# A nanobody against a Streptomyces alpha-L-rhamnosidase domain

A site built from an exposed strand and flexible loops poses a mixed chemical problem. This one, on a Streptomyces alpha-L-rhamnosidase C-terminal domain-containing protein, presented backbone groups, two aspartates and a tryptophan set among prolines, so a binder had to accommodate polar and nonpolar surfaces side by side.

Target sequence: MHRTVAGLAAAGPGWRRLRIAPVPGGDLTWAKAAHETPYGRAEAGWRIEGGTLVVEALIPPNTRAEVQLPDGSDPLEIGSGRHTFRCPYTAPAWPPTAIRHP

Starting nanobody: QVQLVESGGGLVQAGGSLRLACIASGRTFSRSNMAWFRQAPGKEREFVAAIYSRNGNTYYGESVKGRFTISRDNAKNTVYLQMNRLKPEDTAVYFCAARYFITDDDGTIHLKEFWGQGTQVTVSS

Predicted starting complex, target first:
Amino acid sequence: MHRTVAGLAAAGPGWRRLRIAPVPGGDLTWAKAAHETPYGRAEAGWRIEGGTLVVEALIPPNTRAEVQLPDGSDPLEIGSGRHTFRCPYTAPAWPPTAIRHP
Amino acid sequence: QVQLVESGGGLVQAGGSLRLACIASGRTFSRSNMAWFRQAPGKEREFVAAIYSRNGNTYYGESVKGRFTISRDNAKNTVYLQMNRLKPEDTAVYFCAARYFITDDDGTIHLKEFWGQGTQVTVSS
């Protein structure tokens, strides 16, 4: 199960709320994971395309997710369905990843 | 659609101070995260400071912490970098940058990043 590297986690009881927080690592260029929740299948994955990090998520019906991209931007809240995010990856970090971790 | 224009650079003696300003045009300044980066000749671009829109948190690179201060004035669409106790090692082109989210027509959410043209800071010994 690659949920930690892909950044797929429950953010509340029964997976009614989810967290999508990809953690791109030095020598990995992609990761993905899935989990069967009581509300249906949840998916999260990321890949590096040139200087762009692409994040994709499938959020089950009647659930919501919080997305924390690795660049330190404010988290986004998303509803059910398929979602795609594109953000800079090779740009200098903002702020450096170590400073930004909770 | 966002333009960033830096000003306030120049020549200063070591130990001196400068205040950089970055004026943003565009409708999303108050919701944008803002940062300063710098690049010296022959070196990679280096993070200097950031100020985040949601909570106003600030972050500093280790080499400038305690000497530089980032702030923003949403009414003027401006972010500032106050640089105190300048050292020759601070000599660089300083770039202002902004990041914010936009949604494409197909529903894809992009984190967009915009850069200014840079302003030269030269610190003489």
């Amino acid at each position: 199960m690659h949920r930690t590297v892909a950044g797929l986690a429950a953010a509340g009881p029964g997976w009614r709320r989810l967290r999508i927080a990809p953690v791109p690592g030095g020598d990995l260029t992609w990761a993905k994971a899935a989990h069967e929740t009581p509300y249906g299948r949840a998916e999260a994955g990321w890949r590096i395309e040139g200087g762009t990090l692409v994040v994709e998520a499938l959020i089950p019906p009647n659930t919501r997710a919080e997305v924390q991209l690795p660049d330190g931007s404010d988290p986004l809240e998303i509803g059910s369905g398929r979602h795609t995010f594109r953000c800079p990856y090779t740009a200098p970090a903002w702020p450096p990843t170590a400073i930004r971790h909770p | 659609q966002v333009q960033l224009v830096e000003s306030g650079g120049g020549l200063v003696q070591a130990g001196g101070s400068l205040r950089l300003a970055c004026i943003a045009s565009g409708r999303t300044f108050s919701r944008s995260n803002m940062a300063w980066f710098r690049q010296a000749p022959g070196k990679e671009r280096e993070f200097v400071a950031a100020i985040y829109s949601r909570n106003g948190n600030t972050y500093y690179g280790e080499s400038v912490k305690g000497r530089f201060t980032i702030s923003r004035d949403n009414a003027k669409n401006t972010v500032y970098l106050q640089m105190n106790r300048l050292k020759p090692e601070d000599t660089a082109v300083y770039f202002c940058a902004a990041r914010y989210f936009i949604t494409d027509d197909d529903g894809t959410i992009h984190l967009k990043e915009f850069w200014g043209q840079g302003t030269q800071v030269t610190v003489s010994s």

All structures and binding effects described here were computed, and none was measured. Numbering runs sequentially along each chain and follows no antibody scheme. Residues belong to the binder unless marked as the target's. Each mutant was made from the running best, initially the starting nanobody, and compared with it.

## Around target Trp94

N33D/A97W/R99Y replaced three residues that lay against target Trp94, with Arg99 also forming a salt bridge to target Asp71. Predicted binding after these swaps was greatly reduced. No reliable bound structure emerged. Crowding and the loss of positive charge near an acidic loop were both plausible causes.

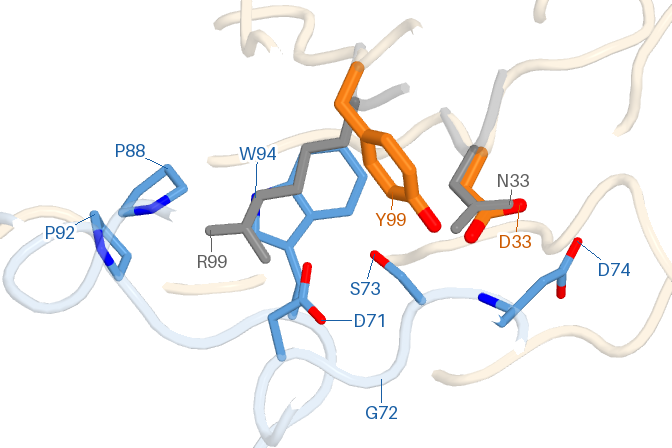
R99Y and N33D laid onto the earlier pose near target Asp71 and Trp94, with old side chains gray, new ones orange and target residues blue. Each close-up shows one of several predicted models, with close polar atoms joined by dashes; a bond that most other predictions lack is treated as absent in the text.

A98P/G107S/E113I altered CDR3, where Ala98 grazed target Trp94, Gly107 grazed target Thr84 and Glu113 rested on target Pro88. Compared with the running best, it produced much looser modelled binding. Its placement was uncertain. Adding a proline and removing a glycine may have distorted the loop, although no swap was isolated.

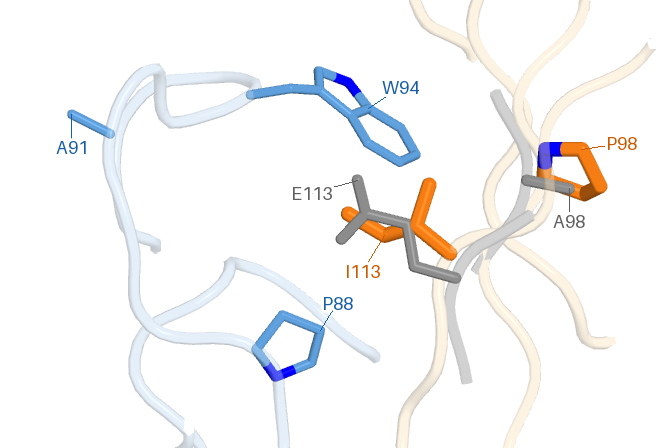
E113I and A98P near target Pro88, Ala91 and Trp94.

A50R changed a CDR2 alanine that made no consistent contact with the target. Predicted binding improved, and this mutant became the running best. Arg50 lay against target Trp94 and hydrogen-bonded to the backbones of target Asp71 and Trp94, while Tyr59 gained contact with target Pro96. Arginine's length and multiple donors probably let it bridge two loops beyond alanine's reach.

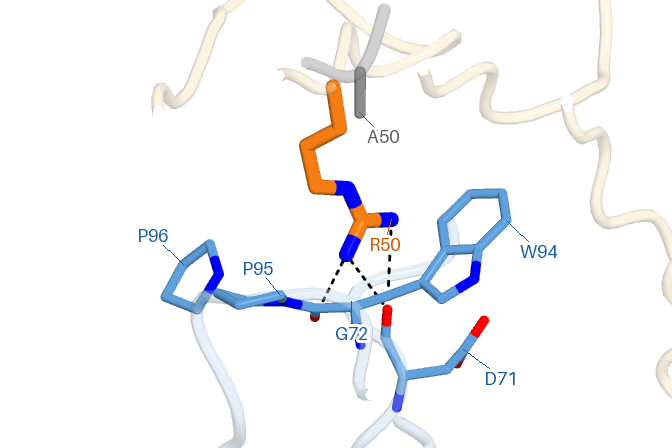
A50R with target Asp71, Gly72, Trp94, Pro95 and Pro96.

In Y59M/R99Y/E113L, the outgoing Tyr59 covered target Pro95 and Pro96, Arg99 now simply leaned on target Trp94, and Glu113 brushed target Pro88 and Trp94. Computed binding was sharply reduced. The complex could not be modelled with confidence. Aromatic rings sit well on prolines, so losing Tyr59 may have contributed.

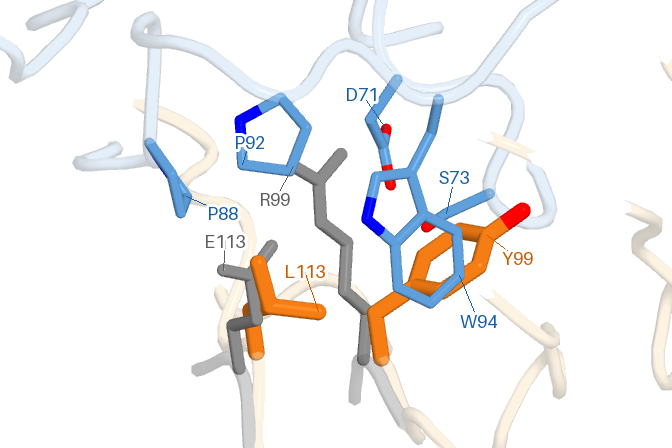
R99Y and E113L laid onto the earlier pose near target Asp71, Pro88 and Trp94.

A97L enlarged an alanine that sat directly against target Trp94. It produced looser predicted binding than the running best. Leu97 still met the tryptophan, and Asn33 and Tyr52 gained contacts, but Tyr59 left target Pro96. The extra bulk may have nudged the target loop out of its preferred seat.

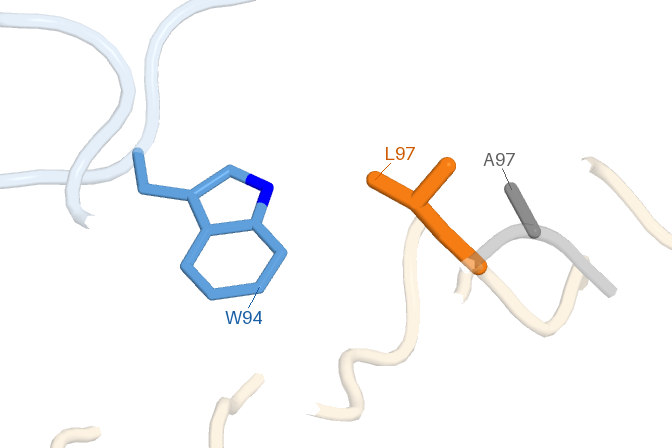
A97L beside target Trp94.

## CDR3, the target strand and the neighboring loops

I109P replaced a residue that packed against target Phe85 and paired its backbone with target Thr84 and Arg86. Predicted binding deteriorated severely. No dependable pose was found. Proline has no amide hydrogen to donate and fits poorly within a strand, so it probably broke the pairing.

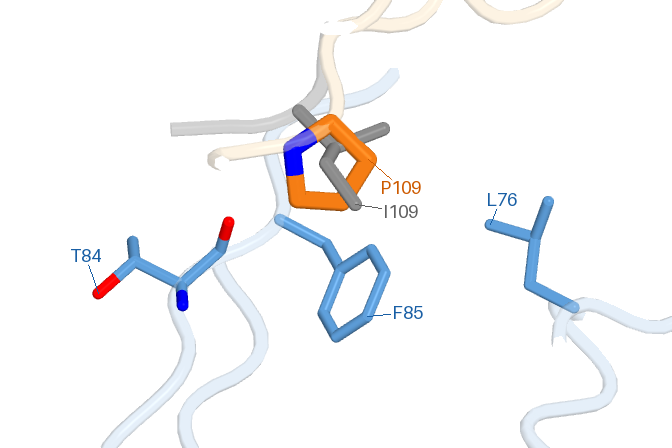
I109P laid onto the earlier pose beside target Leu76, Thr84 and Phe85.

N33E/S53V/R99K exchanged Asn33, at the fringe of target Gly72, Ser73 and Trp94; Ser53, hydrogen-bonded to target Asp74; and Arg99, against target Trp94. Modelled binding was reduced. Lys99 formed a salt bridge with target Asp71, but Glu33 placed a like charge near that aspartate, Val53 lost its hold, and Phe37 and Tyr59 lost proline contacts. Repulsion and the missing hydroxyl may have outweighed the new bridge.

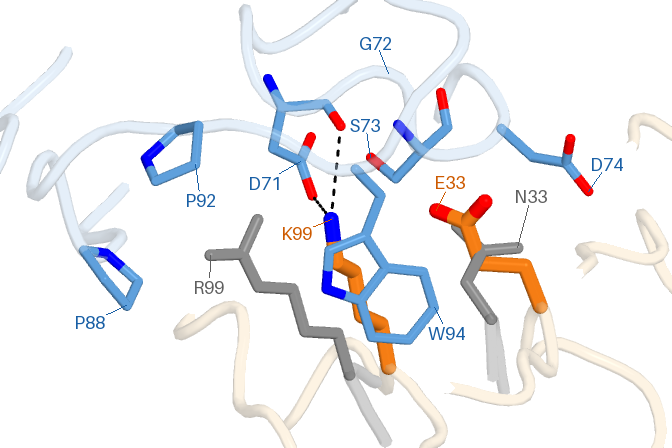
N33E and R99K near target Asp71, Ser73 and Trp94.

L111K targeted a leucine that nestled against target Asp71, Cys87 and Pro88 and shared a backbone hydrogen bond with target Arg86. It produced far looser predicted binding. The bound arrangement was unresolved. Despite the nearby aspartate, this largely nonpolar niche was probably a costly place for a charge.

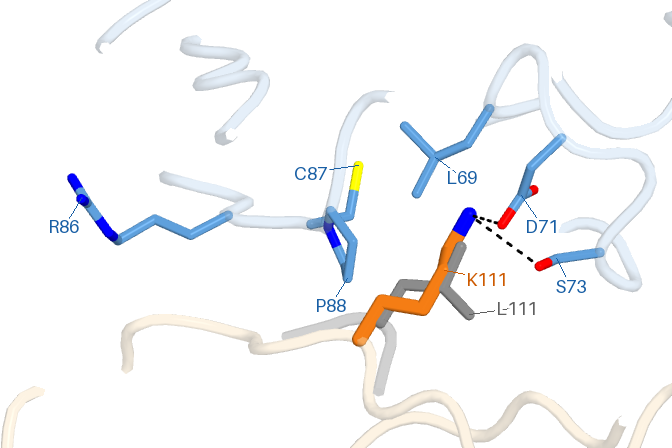
L111K among target Asp71, Arg86, Cys87 and Pro88.

Y59E/F101Y/L111I changed that leucine, the tyrosine over target Pro95 and Pro96, and Phe101, which contacted target Leu69, Ser73 and Leu76. Relative to the running best, computed binding deteriorated greatly. The model gave no trustworthy pose. Three packing sites had changed at once, so their effects could not be separated.

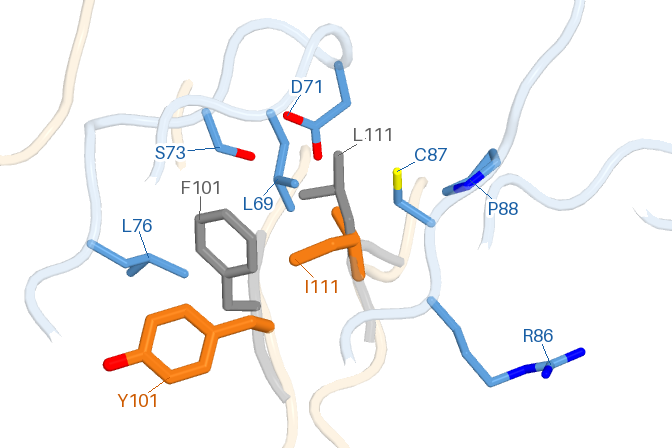
L111I and F101Y near target Leu69, Leu76, Cys87 and Pro88.

R99E/F101Y/E113R altered Phe101 again and reversed two charges, Arg99 on target Trp94 and Glu113 at the edge of target Pro88 and Trp94. Predicted binding was reduced. Tyr101 gained a hydrogen bond to target Asp71, but neither reversed residue held a contact. The binder shifted, taking Ala35 and Phe37 off target Trp94, which may have cost more than the new bond supplied.

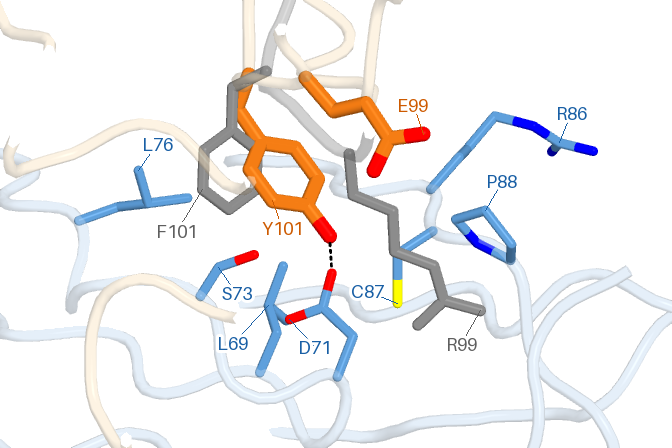
F101Y and R99E near target Leu69, Asp71, Ser73 and Leu76.

A35M/G107W/E113L replaced Ala35, which lay against target Trp94, along with Gly107 and Glu113, which only skimmed target Thr84 and target Pro88 and Trp94, respectively. It produced much looser modelled binding. No convincing complex resulted. Methionine may have crowded the target tryptophan, or the loop may have needed its glycine.

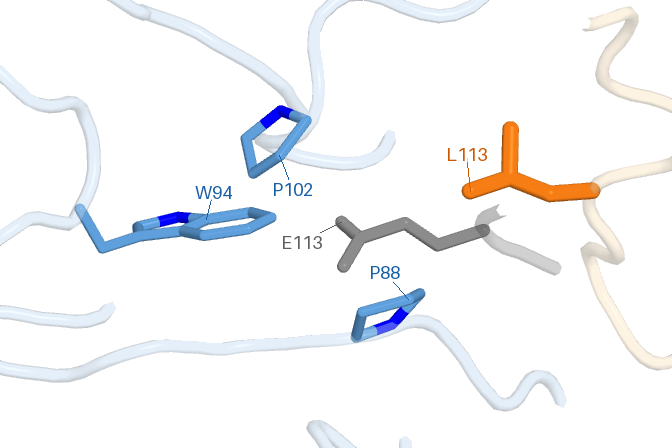
E113L near target Pro88, Trp94 and Pro102.

L111M made a conservative swap at the leucine touching target Asp71, Arg86, Cys87 and Pro88. Predicted binding deteriorated, though less than with lysine. The pose was again uncertain. Since methionine is also nonpolar, leucine's branched shape probably mattered as well as its hydrophobicity.

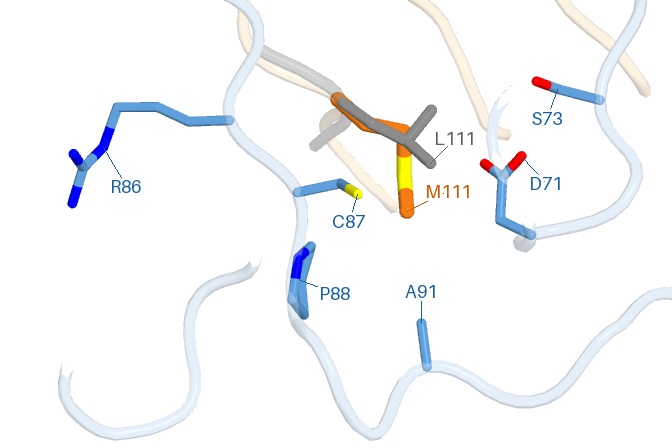
L111M among target Asp71, Arg86, Cys87 and Pro88.

## CDR1, CDR2 and the target's acidic loop

N33W put a large ring in place of an asparagine that lightly touched target Gly72, Ser73 and Trp94. Computed binding was reduced. Trp33 found no lasting contact, and the binder moved, separating Ala35, Phe37 and Phe47 from target Trp94, Pro92 and Pro95, respectively. The space was apparently too small for the ring.

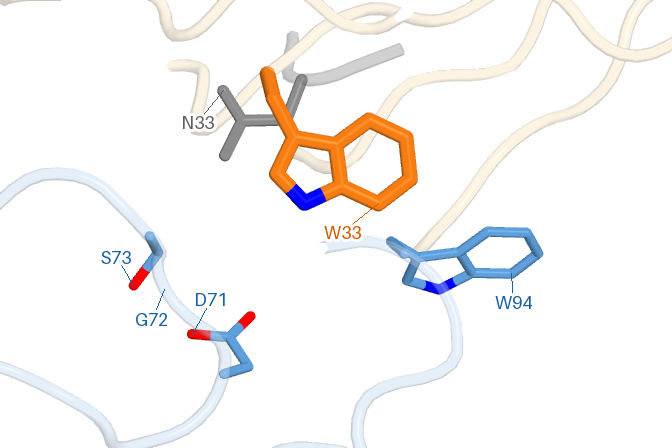
N33W near target Asp71, Gly72, Ser73 and Trp94.

N33D/R50A/R54S changed the same asparagine, the Arg50 bridging target Asp71 and Trp94, and Arg54, which rested on target Asp74. It produced looser predicted binding than the running best. No pose could be assigned confidently. Undoing the beneficial A50R probably contributed, and the added acid may have too.

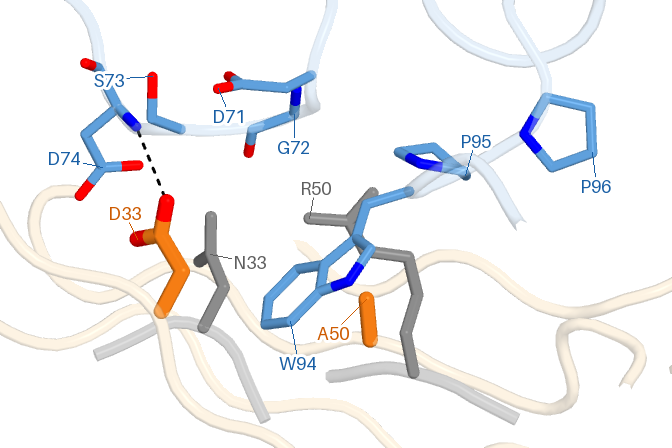
N33D and R50A near target Asp71, Asp74 and Trp94.

R50H changed only the arginine bonded to the backbones of target Asp71 and Trp94. Modelled binding deteriorated. The binder's position was left in doubt. Histidine is shorter and usually neutral, and like alanine it probably could not span the two loops.

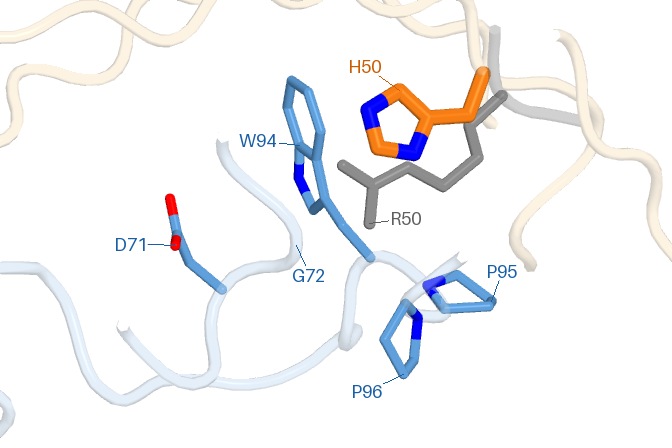
R50H with target Asp71, Gly72 and Trp94.

R54S/I102V/K112L replaced Arg54, against target Asp74, and two CDR3 residues with no regular target contact. Predicted binding was greatly improved, and this mutant became the running best. Ser54 both touched and hydrogen-bonded to target Asp74, while Val102 and Leu112 stayed clear of the target. A short hydroxyl donor may have suited the aspartate, but the other swaps could have stabilized CDR3, and none was tested alone.

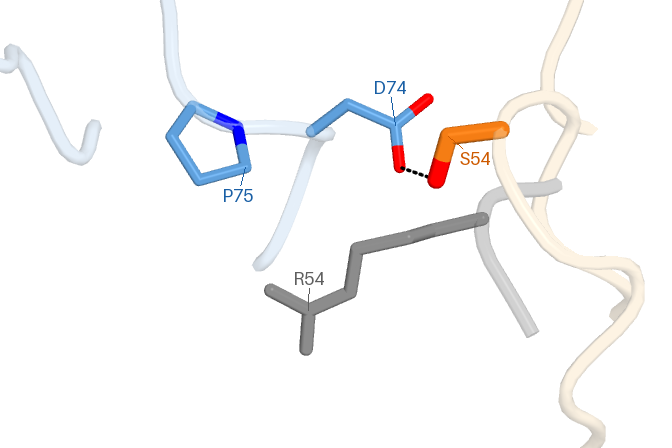
R54S beside target Asp74 and Pro75.

Y52L replaced a tyrosine that lay along target Gly72 and Ser73 and hydrogen-bonded to that glycine's backbone. It produced far looser predicted binding. Leu52 scarcely reached the loop, Arg50 lost both backbone hydrogen bonds, and Tyr59 left target Pro96. The tyrosine thus appeared to position its neighbors as well as making its own contacts.

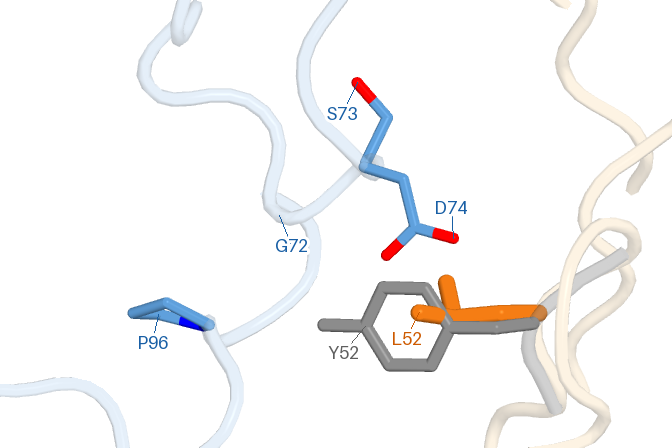
Y52L near target Gly72, Ser73, Asp74 and Pro96.

## The assembled interface

The best design carried A50R/R54S/I102V/K112L. It had a confidently modelled interface and was predicted to bind far better than the start.

Final nanobody: QVQLVESGGGLVQAGGSLRLACIASGRTFSRSNMAWFRQAPGKEREFVARIYSSNGNTYYGESVKGRFTISRDNAKNTVYLQMNRLKPEDTAVYFCAARYFVTDDDGTIHLLEFWGQGTQVTVSS

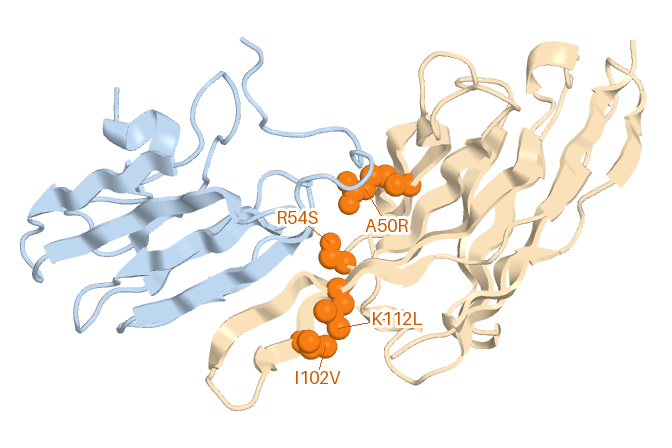
The final complex, with the target pale blue, the binder pale orange and side chains differing from the start as orange spheres.

Along the target strand from Thr84 to Pro88, the predictions favored backbone pairing through Ile109 and Leu111, with leucine's branched, nonpolar side chain at 111. Phe101 covered target Leu69 and Leu76 alongside.

Around target Trp94, they favored small residues at 35 and 97, with aromatic Phe37, Phe47, Tyr59 and Trp115 on the flanking target prolines. At the acidic loop they favored hydrogen-bond donors: a long Arg50 linking the two target loops, Tyr52 on target Gly72, Arg99 paired with target Asp71, and serines at 53 and 54 facing target Asp74.

The predictions disfavored proline at 109, lysine or methionine at 111, bulk at 33 or 97, and shorter side chains at 50 or 52. Acids near target Asp71 also appeared best avoided, although that evidence came only from combined swaps.